# Designing a minibinder for a PilZ domain-containing protein

The target is a PilZ domain-containing protein from unclassified Candidatus Omnitrophota.

Target sequence: MTEERRQAPRIRAYRPVRLHSSGIAQPIETLTKDISQGGARFLSVLLIPVGTELQLELALVNGQEPITGRGRATWFRALPDSEQFEVGLSFSNFPDQEQRRLSACLSRLTPFLPA

Starting binder sequence: GVRITREEARQYRDVFAEKAERVRAAVEAGDGPAAARLLANYRRNLRIFLIFLRDNPDNLAKFPEEDQRALRRGIRRLQ

A model of the two together, with the target as the first chain:
Amino acid sequence: MTEERRQAPRIRAYRPVRLHSSGIAQPIETLTKDISQGGARFLSVLLIPVGTELQLELALVNGQEPITGRGRATWFRALPDSEQFEVGLSFSNFPDQEQRRLSACLSRLTPFLPA
Amino acid sequence: GVRITREEARQYRDVFAEKAERVRAAVEAGDGPAAARLLANYRRNLRIFLIFLRDNPDNLAKFPEEDQRALRRGIRRLQ
């Protein structure tokens, strides 16, 4: 029996996200550029060192409470001719309920991506 | 704590070198408002980085010695 292994696709979605870290004095409020079941990419005017643990609030659906969880910054890229960084975040420690909410939201955003 | 490689340390150094260069270029161009904005950006990001180094002190050794002296001075000034 051939196992089908699917990478969770990244969906281009420009959704509000709020990020908190003890090493950064104020919350970072920004937009995602894409989202998957396992992570997100976003822009930041603030450096987020690789390995930084972040608490996040994702506002994926208007009128619903943000999806909350934790993630870790896995990489960044300083954008040319800009003071901004592009940051990759890997999700972790999402409670089961929040994980299910994320999955449901993402399937509504990506009806056309390969399964 | 978080541990970085020497390559990652060079990446951080390059970030701040580029930001410092942008401030220098704005000063040389006589663009006071841009220089002030870019310097504020540099300082804000440097503070975040200094906090990271303070909280993960074993990483400081990954930087050249001249950088280590400057970074240690910056960390002391966080208090």
């Amino acid at each position: 029996m051939t196992e089908e292994r699917r990478q969770a696709p990244r969906i281009r979605a420009y959704r509000p996200v709020r990020l908190h870290s003890s090493g950064i004095a104020q919350p970072i409020e920004t937009l995602t550029k894409d989202i998957s079941q396992g992570g997100a990419r976003f822009l930041s005017v603030l450096l987020i060192p690789v390995g930084t643990e972040l608490q996040l609030e994702l506002a994926l659906v208007n009128g619903q409470e943000p999806i909350t969880g934790r993630g870790r910054a896995t990489w960044f890229r300083a954008l040319p001719d800009s003071e901004q960084f592009e940051v990759g975040l890997s999700f972790s420690n999402f409670p089961d309920q929040e994980q299910r909410r994320l999955s449901a939201c993402l399937s509504r955003l990506t009806p056309f991506l390969p399964a | 704590g978080v541990r970085i490689t020497r390559e990652e340390a060079r990446q951080y150094r390059d970030v701040f070198a580029e930001k410092a260069e942008r401030v220098r270029a704005a000063v040389e161009a006589g663009d006071g408002p841009a220089a002030a904005r870019l310097l504020a950006n540099y300082r804000r990001n440097l503070r975040i980085f200094l906090i990271f180094l303070r909280d993960n002190p074993d990483n400081l050794a990954k930087f050249p010695e001249e950088d280590q002296r400057a970074l240690r001075r910056g960390i002391r000034r966080l208090q």

All structures and binding outcomes here are computed predictions, not measurements.

## The binder's first helix

What does the binder mutation D14E do? The mutant scores level with the reference, the best design so far, and is set aside. Neither acidic side chain holds a steady contact with the target.

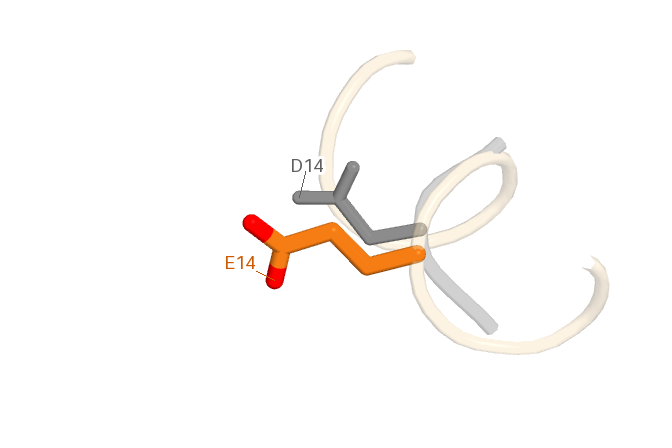
D14E, with no target residue close enough to draw; close-ups show the old side chain in gray, the new in orange and target residues in blue. Throughout, dashed lines are the polar contacts of just the one model drawn; some don't hold up in repeat predictions, and the text doesn't count them.

How does Q11F fare? It is disfavored by the calculation. Q11 lies against target F76 and hydrogen-bonds to its backbone, while the mutant cannot be placed reliably. Phenylalanine's side chain cannot make that bond, which may explain the loss.

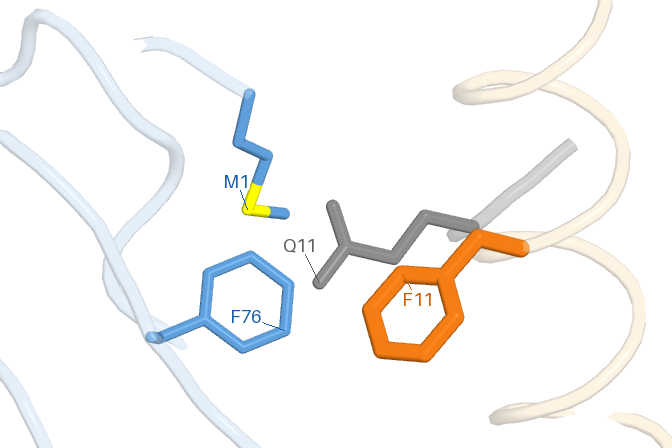
Q11F with target M1 and F76.

What follows from R22Q? Predicted affinity holds steady, and R22 stays. Arginine forms a salt bridge with target E83 and a hydrogen bond to the backbone of target S82, whereas glutamine only grazes S82. Binder K19 also loses its bridge to E83, but new hydrogen bonds from binder K19, N41 and N45 may compensate.

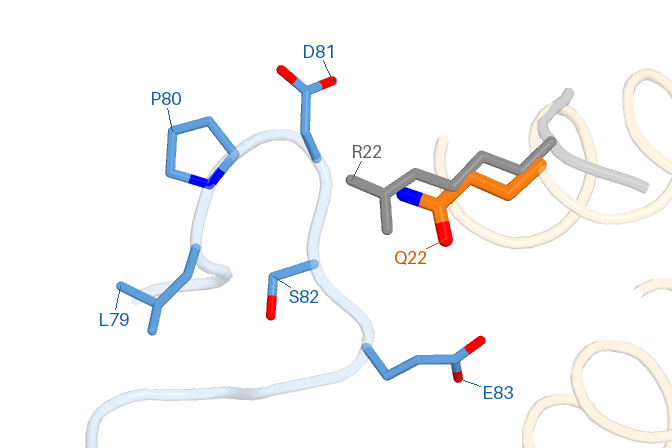
R22Q with target L79, P80, D81, S82 and E83.

What is the effect of Y12N? Predicted affinity falls sharply. Y12 rests against target L47, P49 and F76 and hydrogen-bonds to the backbone of target V50. The mutant has no dependable placement, perhaps because asparagine is too short to reach these partners.

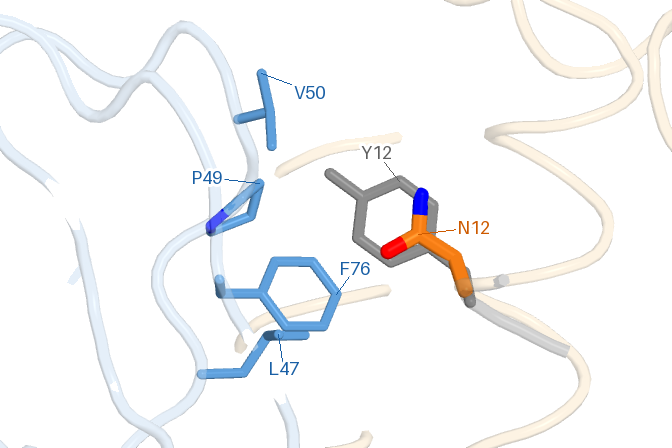
Y12N, laid onto the earlier design's pose, with target L47, P49, V50 and F76.

How does V15R combine with I51L in helix 2? The mutant scores far below the reference, and its position is uncertain. V15 sits against target F76 and F85, while I51 only brushes target G23. A long, charged arginine may suit that aromatic patch poorly, but the pairing prevents assigning blame.

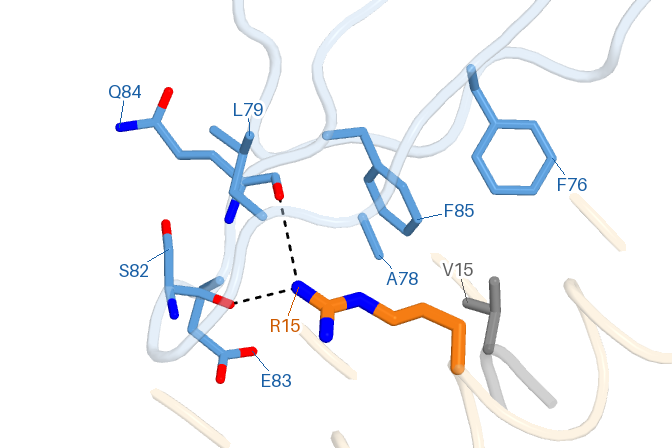
V15R with target F76, A78, L79, S82, E83, Q84 and F85.

## In and around the helical binding face

What about E21Q in helix 1 with A34R in helix 2? The pair is computed to be favorable and becomes the reference. Neither position steadily touches the target before or after, so contacts explain nothing here. The binder becomes more positively charged, which might matter, but neither mutation can be credited alone.

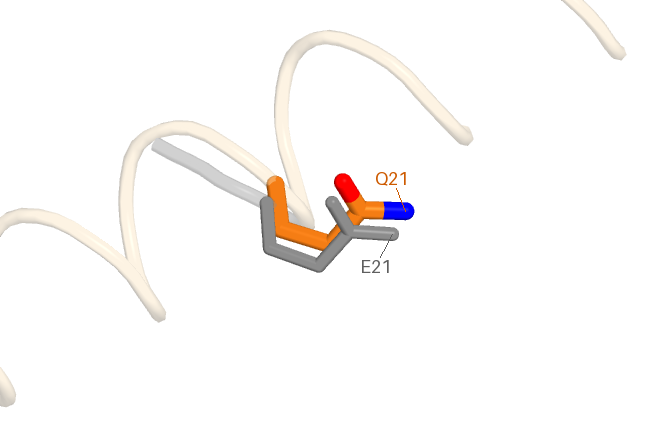
E21Q, with no target residue close enough to draw.

What does E7A do in helix 1? Predicted affinity is essentially unchanged, and the reference stays. Neither residue has a lasting target contact. Removing a negative charge is evidently not enough at every position.

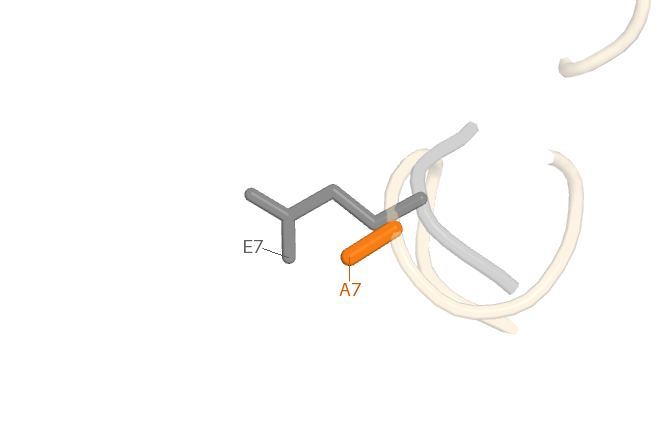
E7A, with no target residue close enough to draw.

How does Y12F compare? It is strongly disfavored by the calculation, and no reliable complex emerges. Phenylalanine keeps the ring that meets target L47, P49 and F76 but lacks the hydroxyl. This suggests that the hydrogen bond to the target V50 backbone is crucial, and that a ring alone is insufficient.

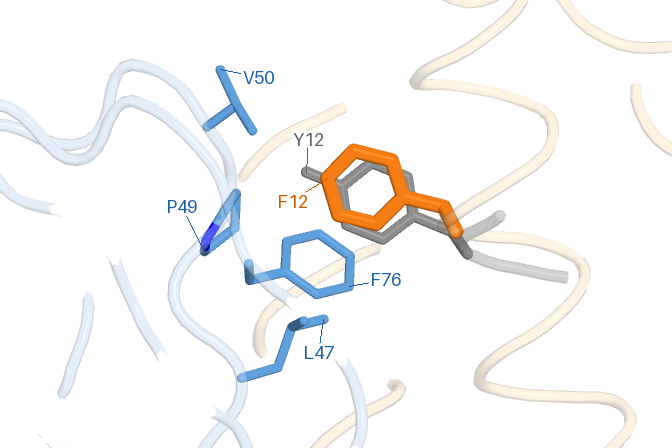
Y12F with target L47, P49, V50 and F76.

What happens with E8V and K19L, both in helix 1? Predicted affinity falls steeply, leaving the binding arrangement unresolved. E8 only skims target V50, whereas K19 lies against target F85 and forms a salt bridge with target E83. Leucine cannot pair with an acid, but other mutants lose this bridge without penalty, so its loss may not be the whole explanation.

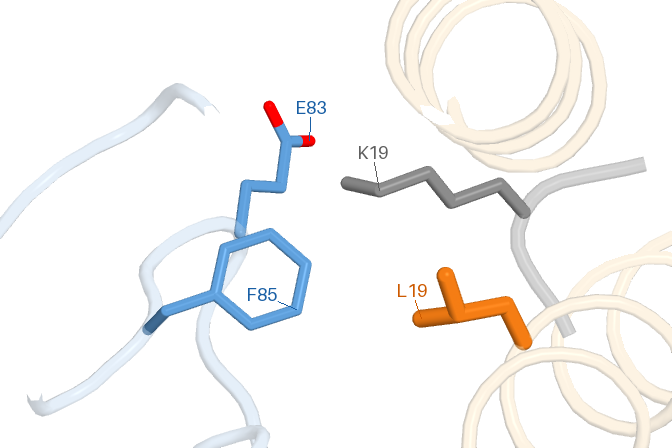
K19L with target E83 and F85.

Where does Y12S land? It scores far below the reference, with no trustworthy placement. Serine has a hydroxyl, but probably cannot reach the target V50 backbone or cover target L47, P49 and F76. Together, the substitutions here suggest that the site needs a hydroxyl held at the end of a ring.

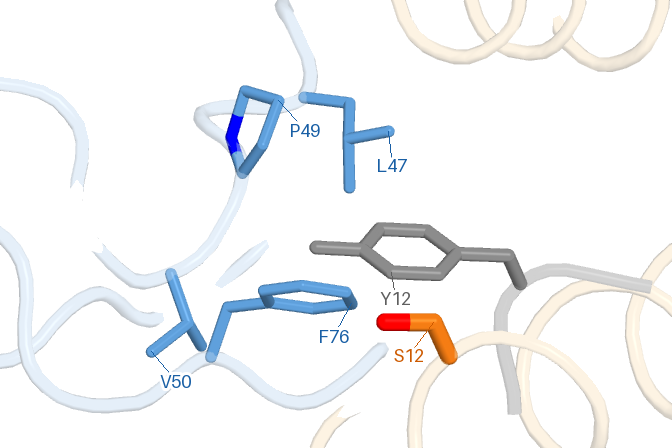
Y12S with target L47, P49, V50 and F76.

What is the result of V15A? The calculation is indifferent, and V15 is kept. Valine's close fit against target F76 and F85 gives way to light contact with those rings and target A78. Nearby, binder K19 trades its bridge with target E83 for a hydrogen bond to the target S82 backbone, R22 loses its own bond to that backbone, and N41 gains one to E83. A smaller nonpolar residue appears tolerable.

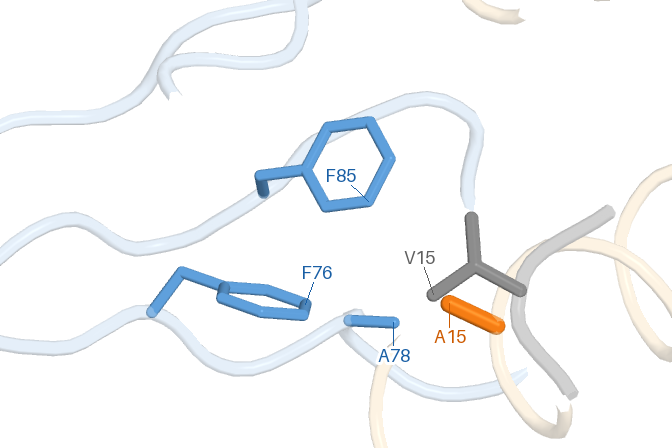
V15A with target F76, A78 and F85.

How does D67H in helix 3 fare? Predicted affinity rises, and this mutant is the new reference. Neither aspartate nor histidine steadily contacts the target, so the contacts leave the gain unexplained. An indirect effect on charge or on the binder's fold is possible.

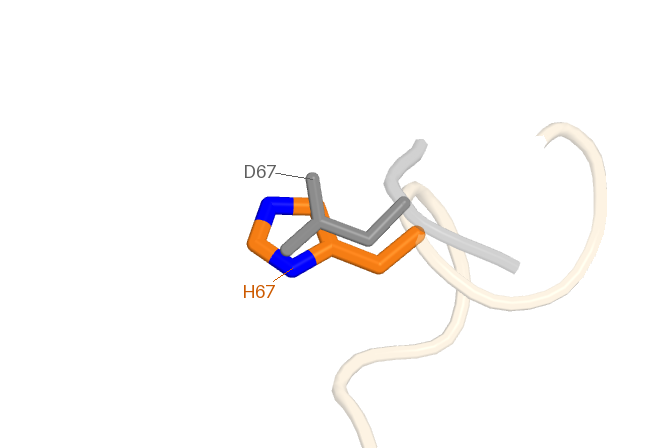
D67H, with no target residue close enough to draw.

## The binder's second helix and loops

What do N41G and I48L do together in helix 2? They are computed to be highly unfavorable, and the mutant's placement is uncertain. N41 lies against target E83, and I48 fits among target I24, L46 and P49. Glycine may loosen the helix, and leucine's different branching may spoil the fit; either could be responsible.

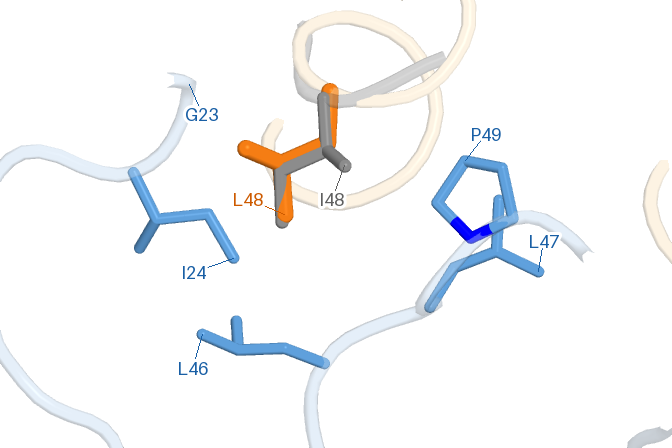
I48L with target G23, I24, L46, L47 and P49.

And L38P with I48E, in the same helix? This mutant scores far below the reference. Proline still touches target E83, as leucine does, but tends to disrupt helices. Glutamate keeps contact with target L46 yet loses I24 and P49, bringing a charge to a nonpolar patch. Binder K19 also loses target E83 and F85, and new contacts from binder E8 and N41 evidently do not compensate. The two mutations' effects cannot be separated.

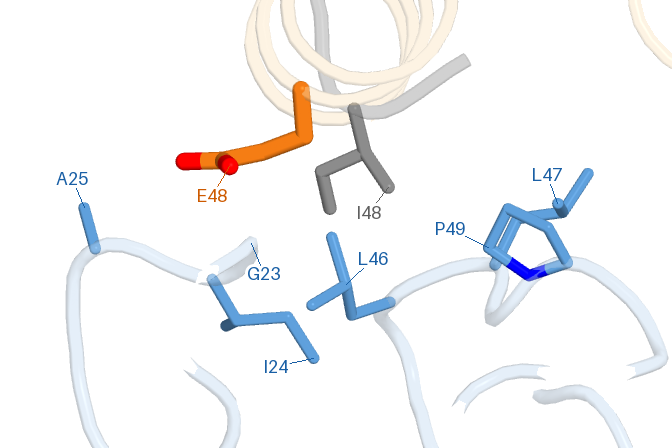
I48E with target G23, I24, A25, L46, L47 and P49.

What does R44F do in helix 2? Predicted affinity falls a long way. Both side chains lie against target L46, so the contacts do not account for it. Arginine's charge or flexibility may matter, even beside a hydrophobic partner.

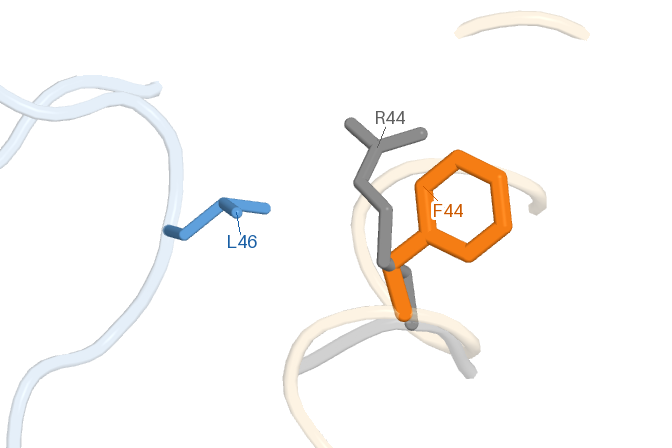
R44F with target L46.

What comes of D58G, in a binder loop? It is favored by the calculation and joins the reference. Neither residue makes a steady target contact, so the cause is unclear. Glycine might ease the loop's turn, or losing the negative charge might help.

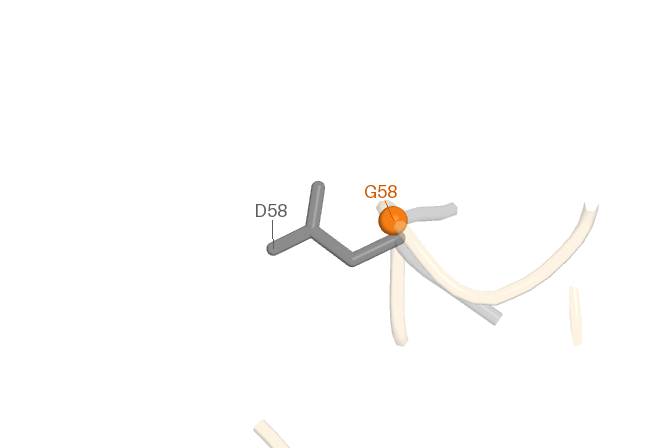
D58G, with no target residue close enough to draw.

How does N41Y compare? It scores below the reference and is dropped. In the current reference, N41 only lightly touches target V45 and E83. Tyrosine sits more firmly against V45 but no longer meets E83. Asparagine's modest, polar side chain may suit this edge better.

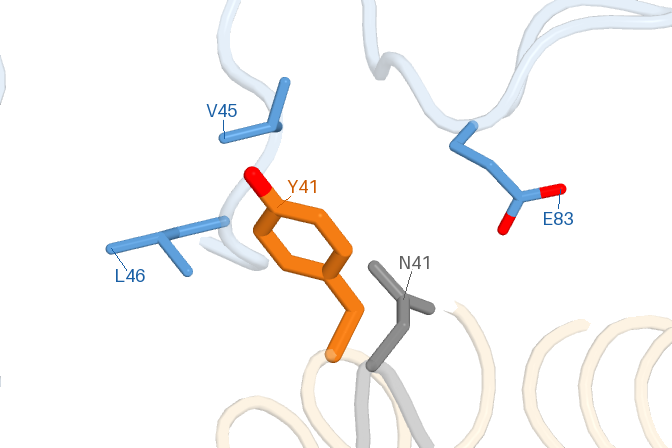
N41Y with target V45, L46 and E83.

What about V2N, in the binder's N-terminal loop? It is computed to be unfavorable, so V2 stays. Asparagine retains valine's contact with target G51 and adds a hydrogen bond to the target V50 backbone. The contacts alone do not explain the decline, though the new bond may not repay the cost of drawing a polar group out of water.

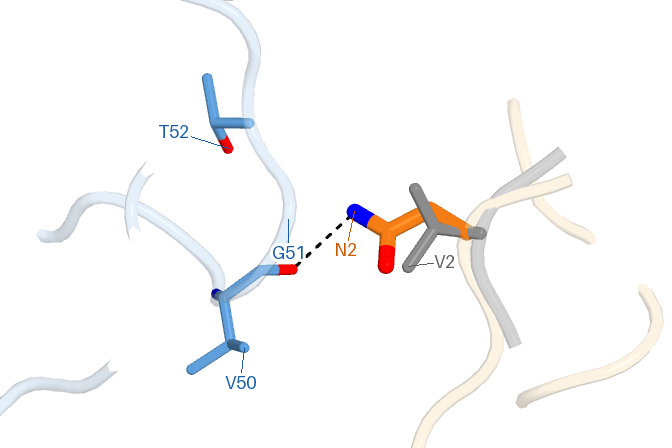
V2N with target V50, G51 and T52.

## What the target wants from a binder

The best design carries E21Q, A34R, D58G and D67H. It scores far above the start, and its modelled interface is confident and largely unchanged.

Final binder sequence: GVRITREEARQYRDVFAEKAQRVRAAVEAGDGPRAARLLANYRRNLRIFLIFLRDNPGNLAKFPEEHQRALRRGIRRLQ

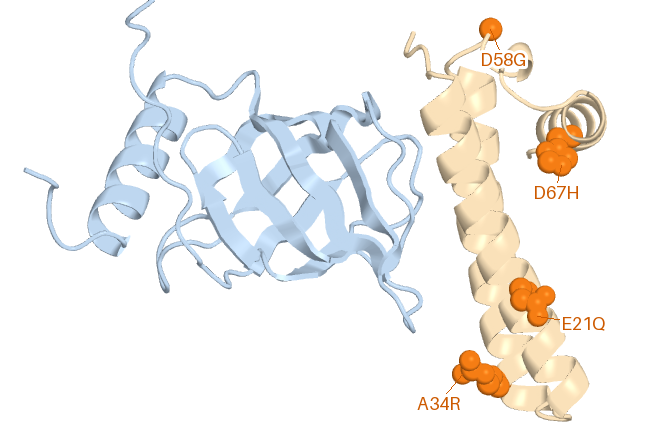
The final complex, with the target pale blue, the binder pale orange and side chains that differ from the start as orange spheres.

The predictions favor keeping the binder's contact face, most clearly Y12, whose ring covers target L47, P49 and F76 while its hydroxyl appears to anchor it to the V50 backbone. They also favor hydrogen-bonding Q11 by target F76, a small nonpolar residue at 15 by target F76 and F85, R44 by target L46, and valine at 2 by target G51. Binder I48 covers target I24, L46 and P49, though it is changed only in paired mutations. Binder F16, N45, F49 and F52 complete the contact with target L47 and P49 but are untested.

Around target S82 and E83, the modelled interface uses polar partners, binder K19 and R22, with room for glutamine at 22.

The calculations disfavor aromatic replacements at binder positions 11, 41 and 44, and every replacement tried for Y12. Paired mutants suggest caution with charges on the nonpolar patches and with proline or glycine in helix 2. All the predicted gains come from positions without steady target contacts and make the binder more positive, although charge is not established as the cause.